# Side-chain changes in a minibinder against a Roseobacter ester cyclase

The target is an ester cyclase from an uncultured Roseobacter species.

Target sequence: MTNSTLEANKAVVTRLLEEVFNGRNLDLLPEVLTQNFVLKPVAALPPEEAHGPEGMRAVYEGFYKGIPDVKAETLDMIAEGDIVMVYDRFGGRHEGPLGPFEATHKPLFWNVMHLYRLRDGKIAEDNVFVDALGLMQQVGAIPAGS

Starting binder sequence: MTRLQRFLARFGLLEVIADPGNAEKFIRAARRVYREIRREYPGNPDVLEEGREVVRLVEENADDPEAFYGALNILVVFAIRYLQ

Predicted complex (target, then binder):
Amino acid sequence: MTNSTLEANKAVVTRLLEEVFNGRNLDLLPEVLTQNFVLKPVAALPPEEAHGPEGMRAVYEGFYKGIPDVKAETLDMIAEGDIVMVYDRFGGRHEGPLGPFEATHKPLFWNVMHLYRLRDGKIAEDNVFVDALGLMQQVGAIPAGS
Amino acid sequence: MTRLQRFLARFGLLEVIADPGNAEKFIRAARRVYREIRREYPGNPDVLEEGREVVRLVEENADDPEAFYGALNILVVFAIRYLQ
Repeated sequence: MTNSTLEANKAVVTRLLEEVFNGRNLDLLPEVLTQNFVLKPVAALPPEEAHGPEGMRAVYEGFYKGIPDVKAETLDMIAEGDIVMVYDRFGGRHEGPLGPFEATHKPLFWNVMHLYRLRDGKIAEDNVFVDALGLMQQVGAIPAGS
Repeated sequence: MTRLQRFLARFGLLEVIADPGNAEKFIRAARRVYREIRREYPGNPDVLEEGREVVRLVEENADDPEAFYGALNILVVFAIRYLQ
């Protein structure tokens, strides 16, 4: 894998996070995701599995509904082979429903590790791990530690 | 080298990410993580048990292309949670 290919892979992932998700430009999803794209959550973690650009649109729309001002902040990003790993923080005000959890009307933030697989300059797969314990504590589904 | 890259290099995890499907490297990386868990958390049975479960998950899935990337993500997040 050449350095220019690794930089191109990082650039398409950056475009997904900054232009598409943060910028609310969901019509661009087919430009950055393969048609057979799969979001694969680590077990027992939101979001649920989603397929293709339309599946991912629904996931993002769910986040915007729960947290209308949500933004992703990239903390670190690496590219090796056909993989891009991103450690990021999502945050905003929890003002709507987020899955089964009703709004808390408080700031809500959590960390996410994405393992993206790239194919032909597009994202083919996102194996996503959400810090579910911290998220569950903030939304009141389980007690915060003392 | 970024902070995440330096952290992952400590356990051989950058080599695993660069050479997906190499089960031997993956299992070795998991065992390195668990060795540090034992060193840092010797009196914490919950963390030690979680670490054993993570190693078992890697050993069971290291040569399965369908499960490899999910297991890798679990190991990396476990390491970040307890060793960073």

Every structure and outcome here is computed, and none has been confirmed by experiment.

## Step 1: Position 69

The binder takes arginine in place of Tyr69, a helix 5 residue resting against the target's Ile83, Leu115 and Arg117. The variant ranks worse, so the starting design remains the current lead. No reliable pose emerges, but a positive charge probably sits poorly beside two aliphatic side chains and another arginine.

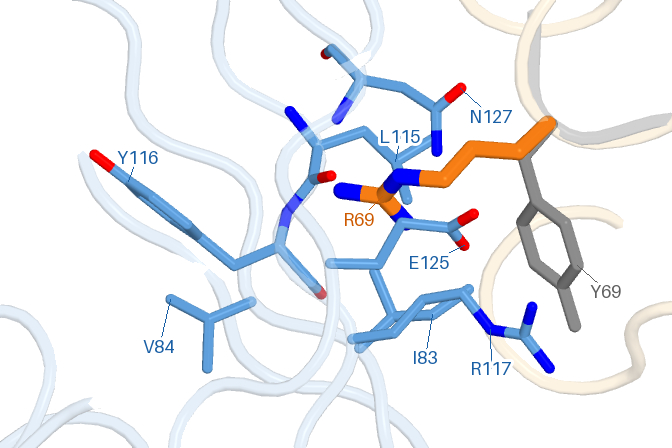
Arginine in place of Tyr69, overlaid on the earlier pose near target Ile83, Leu115 and Arg117, with the old side chain gray, the new one orange and target residues blue. The close-ups each come from a single predicted structure, whose polar contacts are dashed; the description keeps to bonds found in a majority of the models.

## Step 2: Positions 18, 66 and 72

Three changes come together: tyrosine in place of Ala18, tryptophan in place of Glu66 and methionine in place of Leu72. On the target, Ala18 grazes Glu80, Glu66 forms a salt bridge with Lys40, and Leu72 contacts Leu115.

The set is predicted to be strongly deleterious and is dropped. The binder cannot be placed with confidence, and added bulk cannot be separated from the lost charge pair as a cause.

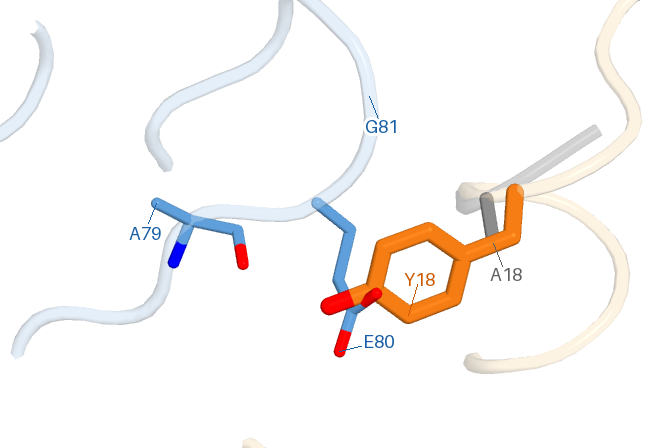
Tyrosine in place of Ala18, overlaid on the earlier pose beside target Ala79, Glu80 and Gly81.

## Step 3: Position 2

Next comes serine in place of Thr2, in the binder's N-terminal loop, where threonine both touches and hydrogen-bonds to target Asp76. This design outperforms the original in silico and becomes the current lead.

Serine keeps the hydrogen bond but gives up the packing, while binder Ile74 gains contact with target Phe129. The threonine methyl seems dispensable, though the benefit has no obvious local cause.

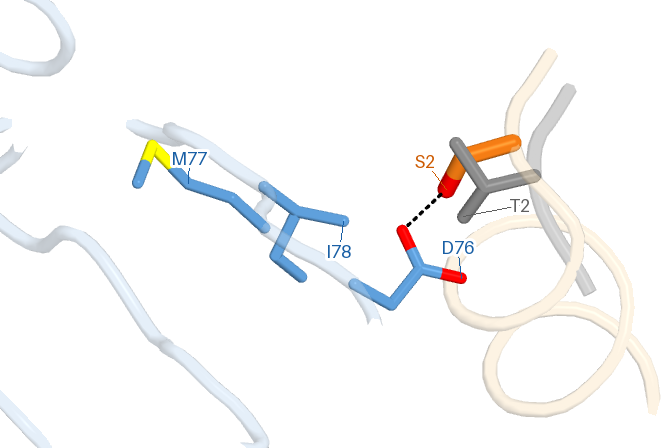
Serine in place of Thr2, with target Asp76, Met77 and Ile78.

## Step 4: Position 77

This step puts serine in place of Val77, which lies on helix 5 against the target's Met113 and Phe129. The change is predicted to weaken binding greatly, and valine stays. The pose becomes uncertain, plausibly because a small hydroxyl side chain covers this nonpolar patch poorly and finds no partner there.

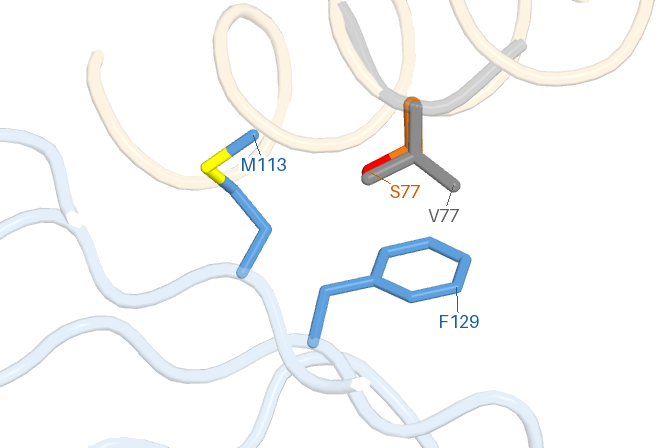
Serine in place of Val77, overlaid on the earlier pose with target Met113 and Phe129.

## Step 5: Positions 18, 72 and 73

The variant carries asparagine in place of Ala18, phenylalanine in place of Leu72 and tyrosine in place of Asn73. Ala18 brushes target Glu80, Leu72 meets target Leu115, and Asn73 hydrogen-bonds to the target backbone at Met113 and Asn127.

It ranks far worse and is set aside, with no dependable pose. Adjacent aromatic rings might crowd the target's strands, and the asparagine amide is gone, but no single change can be blamed.

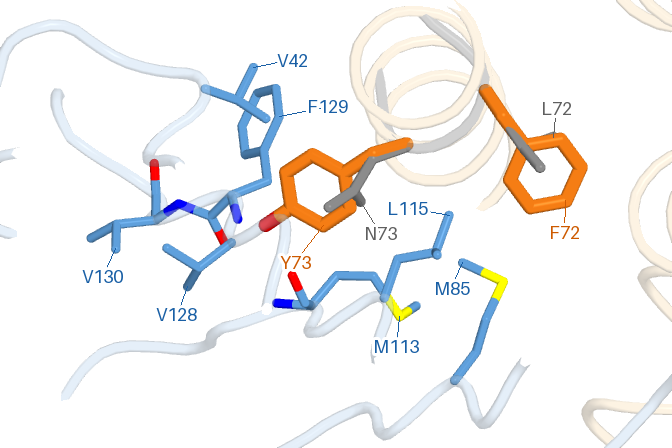
Tyrosine in place of Asn73 and phenylalanine in place of Leu72, overlaid on the earlier pose near target Met113, Leu115 and Phe129.

## Step 6: Position 4

Helix 1 receives isoleucine in place of Leu4. The leucine lies against target Asp76 and Ile78, and its backbone hydrogen-bonds to Asp76.

The swap is predicted to be very harmful, so leucine is retained. Without a trustworthy pose the reason is tentative, but the two residues are isomers, which points to shape: branching next to the backbone may disturb the fit at the start of the helix.

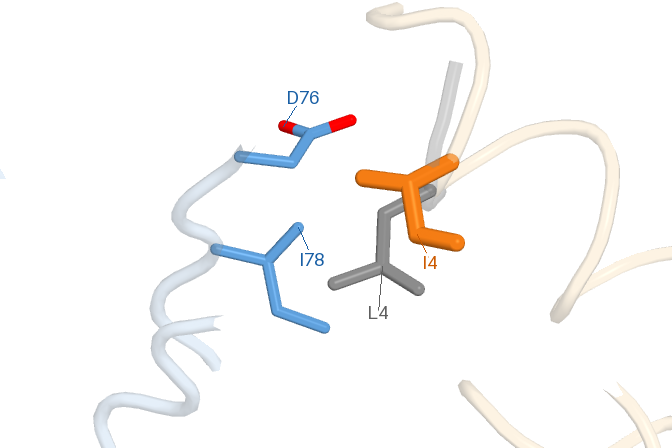
Isoleucine in place of Leu4, overlaid on the earlier pose with target Asp76 and Ile78.

## Step 7: Position 9

Here the change is lysine in place of Ala9, a helix 1 residue with no persistent target contact. It is predicted to be beneficial and joins Ser2 in the current lead.

Lysine makes no lasting contact either, although binder Leu14 now reaches target Glu80. A positive charge might complement this acidic target at a distance, but the contacts do not explain the gain.

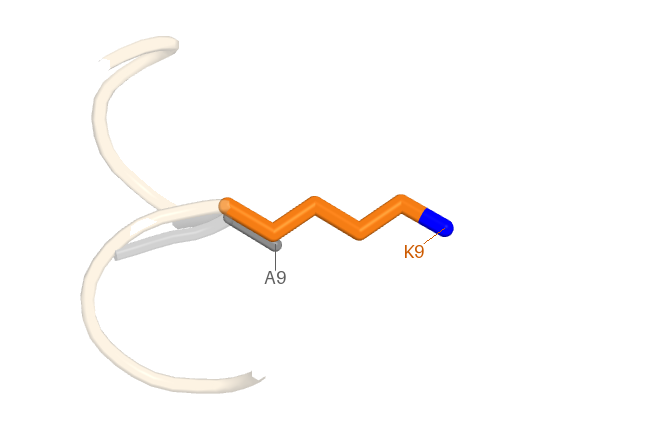
Lysine in place of Ala9, with no target residue near enough to draw.

## Step 8: Positions 4, 17 and 72

This combination has valine in place of Leu4, threonine in place of Ile17 and methionine in place of Leu72. Leu4 sits at target Asp76 and Ile78, Ile17 on helix 2 covers target Glu80, Ile83 and Met85, and Leu72 touches target Leu115.

It underperforms badly in silico and is discarded. No convincing complex is modelled. Valine shares the branching of the isoleucine in step 6, and threonine removes nonpolar surface, so there is more than one suspect.

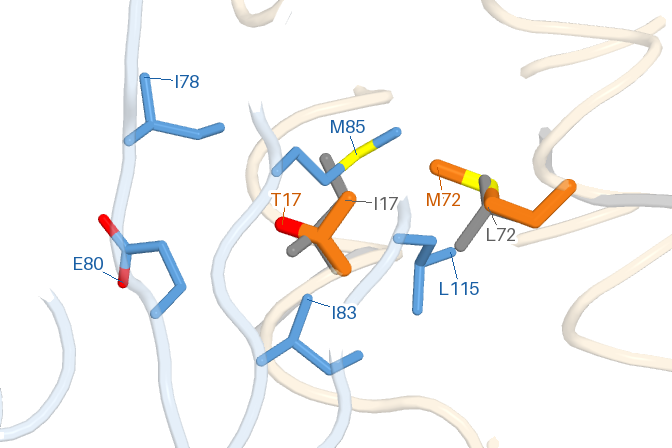
Threonine in place of Ile17 and methionine in place of Leu72, overlaid on the earlier pose with target Glu80, Ile83, Met85 and Leu115.

## Step 9: Position 69

The binder now gets leucine in place of Tyr69, whose ring contacts target Ile83, Leu115 and Arg117. The change is predicted to strengthen binding substantially and is carried forward.

Leucine keeps those partners and adds target Glu125 and Asn127. Binder Leu4 and Leu8 gain target Met85 and binder Asn73 gains target Leu115, while the Leu14 contact with Glu80 lapses. A compact nonpolar residue probably lets the helices settle closer than either tyrosine or arginine allows.

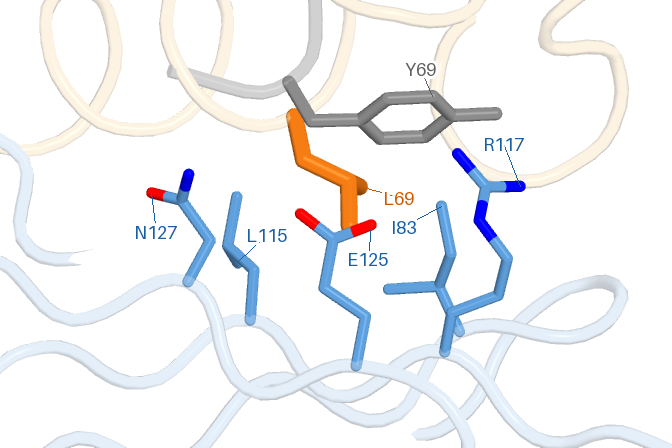
Leucine in place of Tyr69, among target Ile83, Leu115, Arg117, Glu125 and Asn127.

## Step 10: Position 73

Leucine is tried in place of Asn73. By now the asparagine nestles among target Val42, Met113, Leu115 and Phe129, hydrogen-bonding to the backbone of Met113 and Asn127 and to the Asn127 side chain.

The result ranks worse, and the current lead stands. Leucine occupies the same site but makes none of those hydrogen bonds, and binder Leu69 loses target Glu125 and Asn127. Despite some new contacts elsewhere, covering the target's polar groups without pairing them is probably costly.

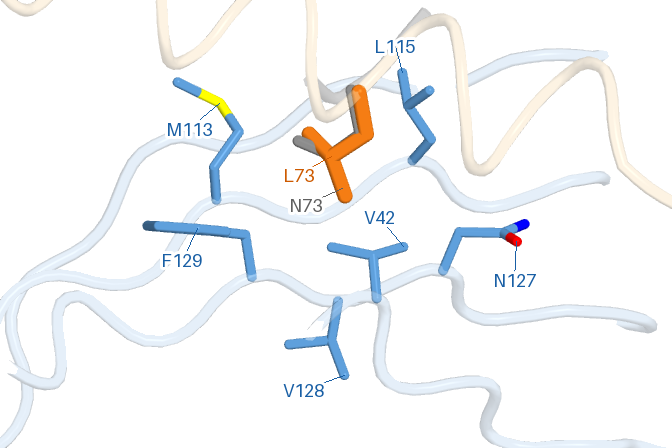
Leucine in place of Asn73, with target Val42, Met113, Leu115, Asn127 and Phe129.

## Step 11: Positions 8, 17 and 18

The changes are phenylalanine in place of Leu8, serine in place of Ile17 and leucine in place of Ala18. On the target, Leu8 contacts Met85, Ile17 spans Glu80, Ile83 and Met85, and Ala18 skims Glu80 and Gly81.

Together they are predicted to be highly deleterious, and none is kept. Phe8 adds target Ile78 and Leu18 leans on Glu80, but Ser17 only grazes Glu80. Uncovering Ile83 and Met85 at this spot is a likely cause, though it is not isolated here.

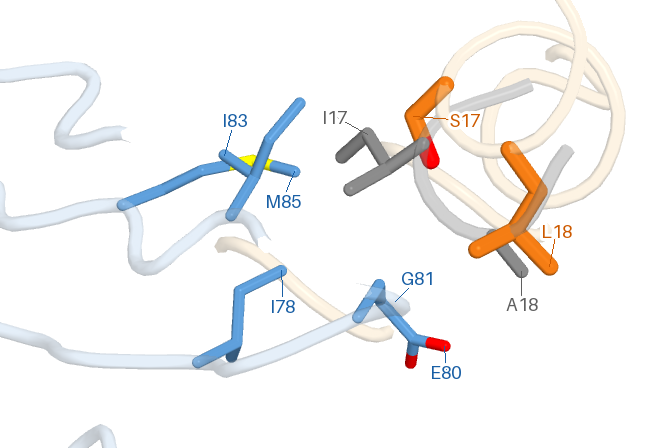
Serine in place of Ile17 and leucine in place of Ala18, near target Glu80, Gly81, Ile83 and Met85.

## Step 12: Positions 2, 3 and 8

Around the N-terminus go tyrosine in place of Ser2, leucine in place of Arg3 and alanine in place of Leu8. Ser2 hydrogen-bonds to target Asp76, Arg3 hardly reaches that residue, and Leu8 rests on target Met85.

The trio is predicted to be helpful, and all three enter the current lead. Tyr2 and Ala8 make only glancing contacts, but Leu3 forms a backbone hydrogen bond to Asp76 and meets target Tyr87. Binder Leu4 extends to target Val86, Tyr87 and Met113. Helix 1 seems to seat more fully, with the credit belonging to the set.

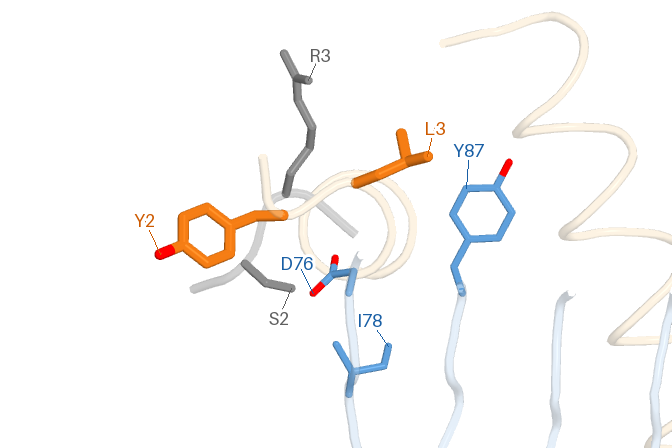
Leucine in place of Arg3 and tyrosine in place of Ser2, with target Asp76, Ile78 and Tyr87.

## Step 13: Position 72

This variant has tyrosine in place of Leu72, the partner of target Leu115. It underperforms in silico and is not adopted.

The ring keeps Leu115 and reaches target Met85, but binder Val76 loses Met85, and binder Leu69 loses target Arg117 and Glu125. The larger side chain appears to gain its contact at its neighbours' expense.

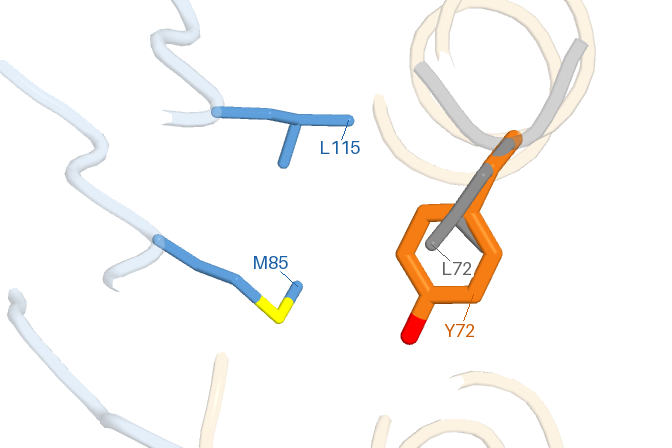
Tyrosine in place of Leu72, with target Met85 and Leu115.

## Step 14: Position 76

Alanine goes in place of the binder's Val76, which touches target Met85. The change is predicted to be neutral, leaving the current lead as it is. Alanine only brushes target Met85 and Met113, while binder Leu14 picks up target Ile78. Valine's contribution seems small or easily compensated.

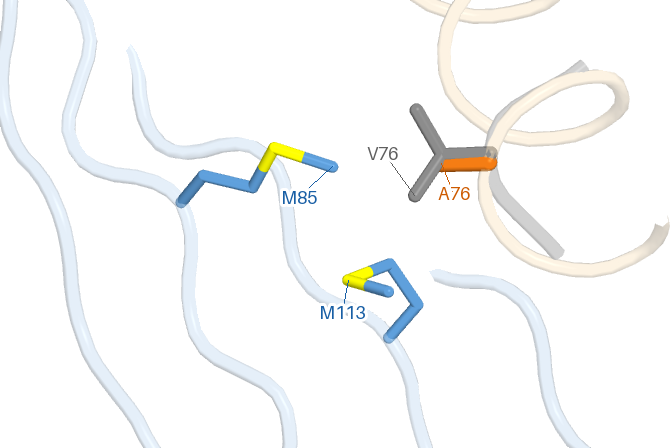
Alanine in place of Val76, with target Met85 and Met113.

## Step 15: Position 66

The binder takes aspartate in place of Glu66, the salt-bridge partner of target Lys40. The two designs rank about the same, and glutamate stays. The shorter acid scarcely reaches the lysine, suggesting that the bridge adds little, as is common for charge pairs exposed to water.

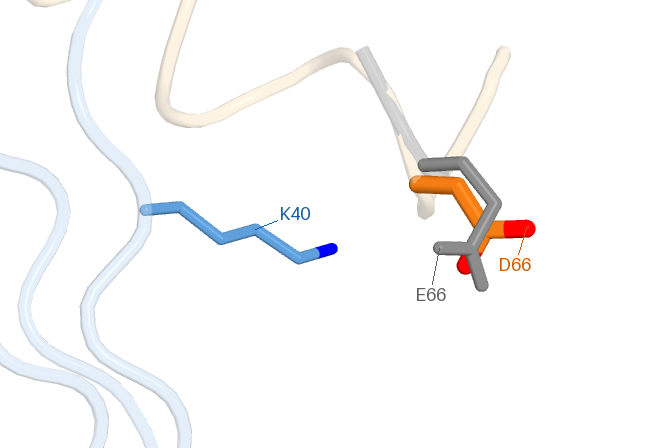
Aspartate in place of Glu66, with target Lys40.

## Step 16: Position 72

Now the change is isoleucine in place of Leu72, again opposite target Leu115. It is predicted to be harmless but brings no gain, so leucine remains. Isoleucine preserves the contact, though binder Leu69 slips off target Glu125. Given the tyrosine result, size seems to matter more here than branching.

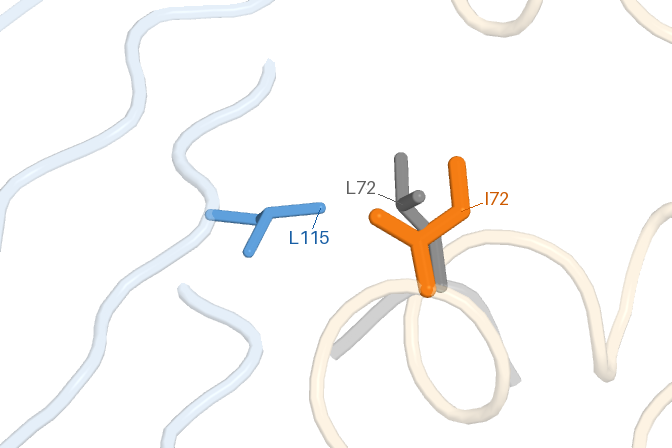
Isoleucine in place of Leu72, with target Leu115.

## Step 17: Positions 17, 66 and 73

This step combines serine in place of Ile17, aspartate in place of Glu66 and tyrosine in place of Asn73. On the target, Ile17 covers Glu80, Ile83 and Met85, Glu66 pairs with Lys40, and Asn73 hydrogen-bonds to Met113 and Asn127.

The design ranks much worse and is dropped, its placement unresolved. Since Asp66 alone is neutral, suspicion falls on the lost nonpolar cover at 17, the ring replacing the amide at 73, or both.

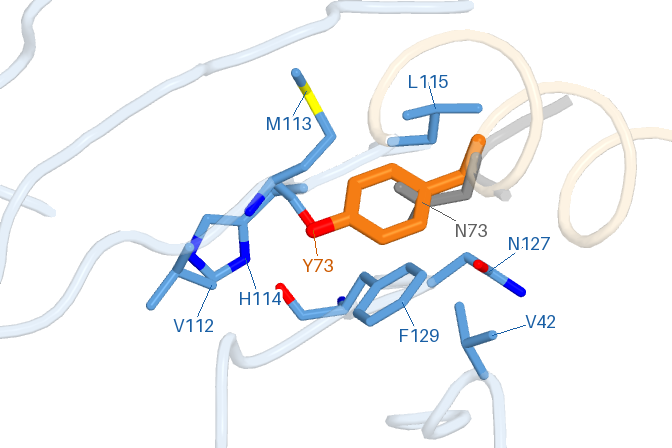
Tyrosine in place of Asn73, overlaid on the earlier pose near target Val42, Met113, Leu115, Asn127 and Phe129.

## Step 18: Position 17

Threonine is tested on its own in place of Ile17, over target Glu80, Ile83 and Met85. It is predicted to weaken binding sharply, and isoleucine is kept.

No pose is well supported. Threonine retains the branching but is smaller and polar, so nonpolar bulk is probably what this site needs. That also fits the poor showing of every combination with serine or threonine here.

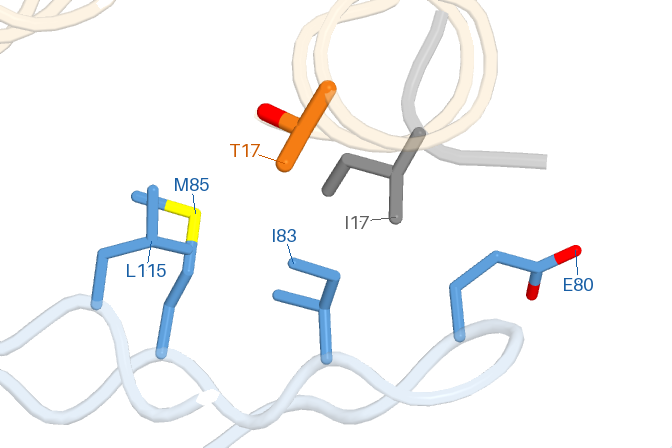
Threonine in place of Ile17, with target Glu80, Ile83, Met85 and Leu115.

## Step 19: Position 80

Helix 5 receives alanine in place of Ile80, which rests against target Tyr87. The change is predicted to be severely harmful and is not kept.

Alanine holds no stable target contact, and binder Leu14 reaching target Ile78 does not compensate. Isoleucine probably seals this end of the interface against the ring, and may also support the binder's own fold.

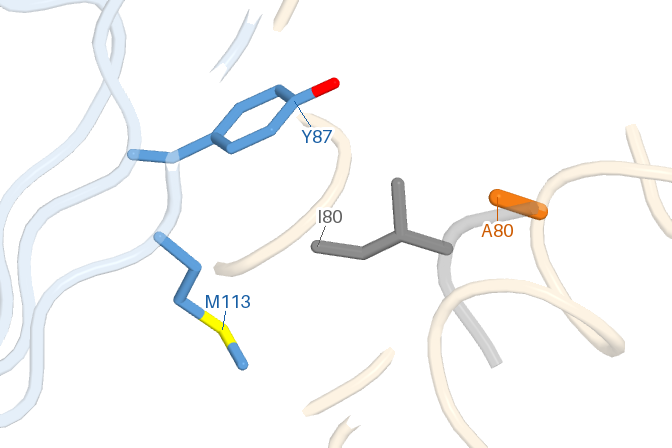
Alanine in place of Ile80, with target Tyr87 and Met113.

## The resulting design

The best design overall is the one from step 12, which differs from the start by Tyr2, Leu3, Ala8, Lys9 and Leu69. It ranks far better than the starting binder, and its interface is predicted with confidence.

Final binder sequence: MYLLQRFAKRFGLLEVIADPGNAEKFIRAARRVYREIRREYPGNPDVLEEGREVVRLVEENADDPEAFLGALNILVVFAIRYLQ

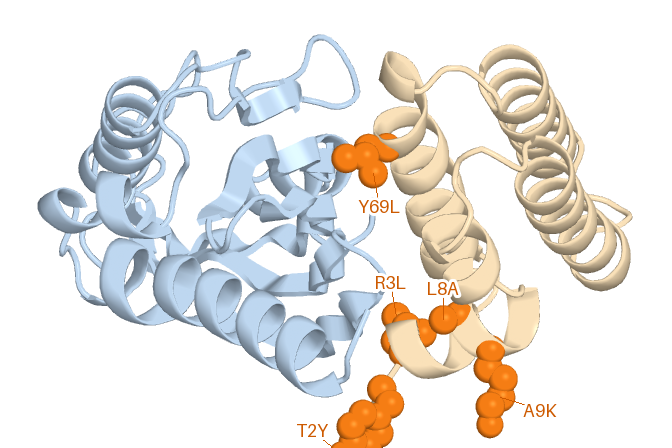
The whole final complex, with the target pale blue, the binder pale orange and side chains that differ from the start as orange spheres.

## What this target wants from a binder

The predictions favor aliphatic side chains laid across the target's strands. Binder Leu4 covers target Ile78, Met85, Tyr87 and Met113, and Ile17 covers target Ile83 and Met85. Along helix 5, Leu69 fits against target Ile83 and Leu115, Val77 against Met113 and Phe129, and Ile80 against Tyr87.

Polar contacts anchor this surface in the models. Binder Asn73 pairs with the target backbone at Met113 and Asn127, and is preferred over leucine. The backbone of binder residues 3 to 5 bonds to target Asp76. There is more latitude elsewhere: position 66 accepts either acid, 72 accepts leucine or isoleucine, and 76 accepts valine or alanine.

The predictions disfavor branching next to the backbone at position 4, small polar residues at 17 and 77, arginine or tyrosine at 69, tyrosine at 72, loss of the amide at 73, and trimming position 80 to alanine.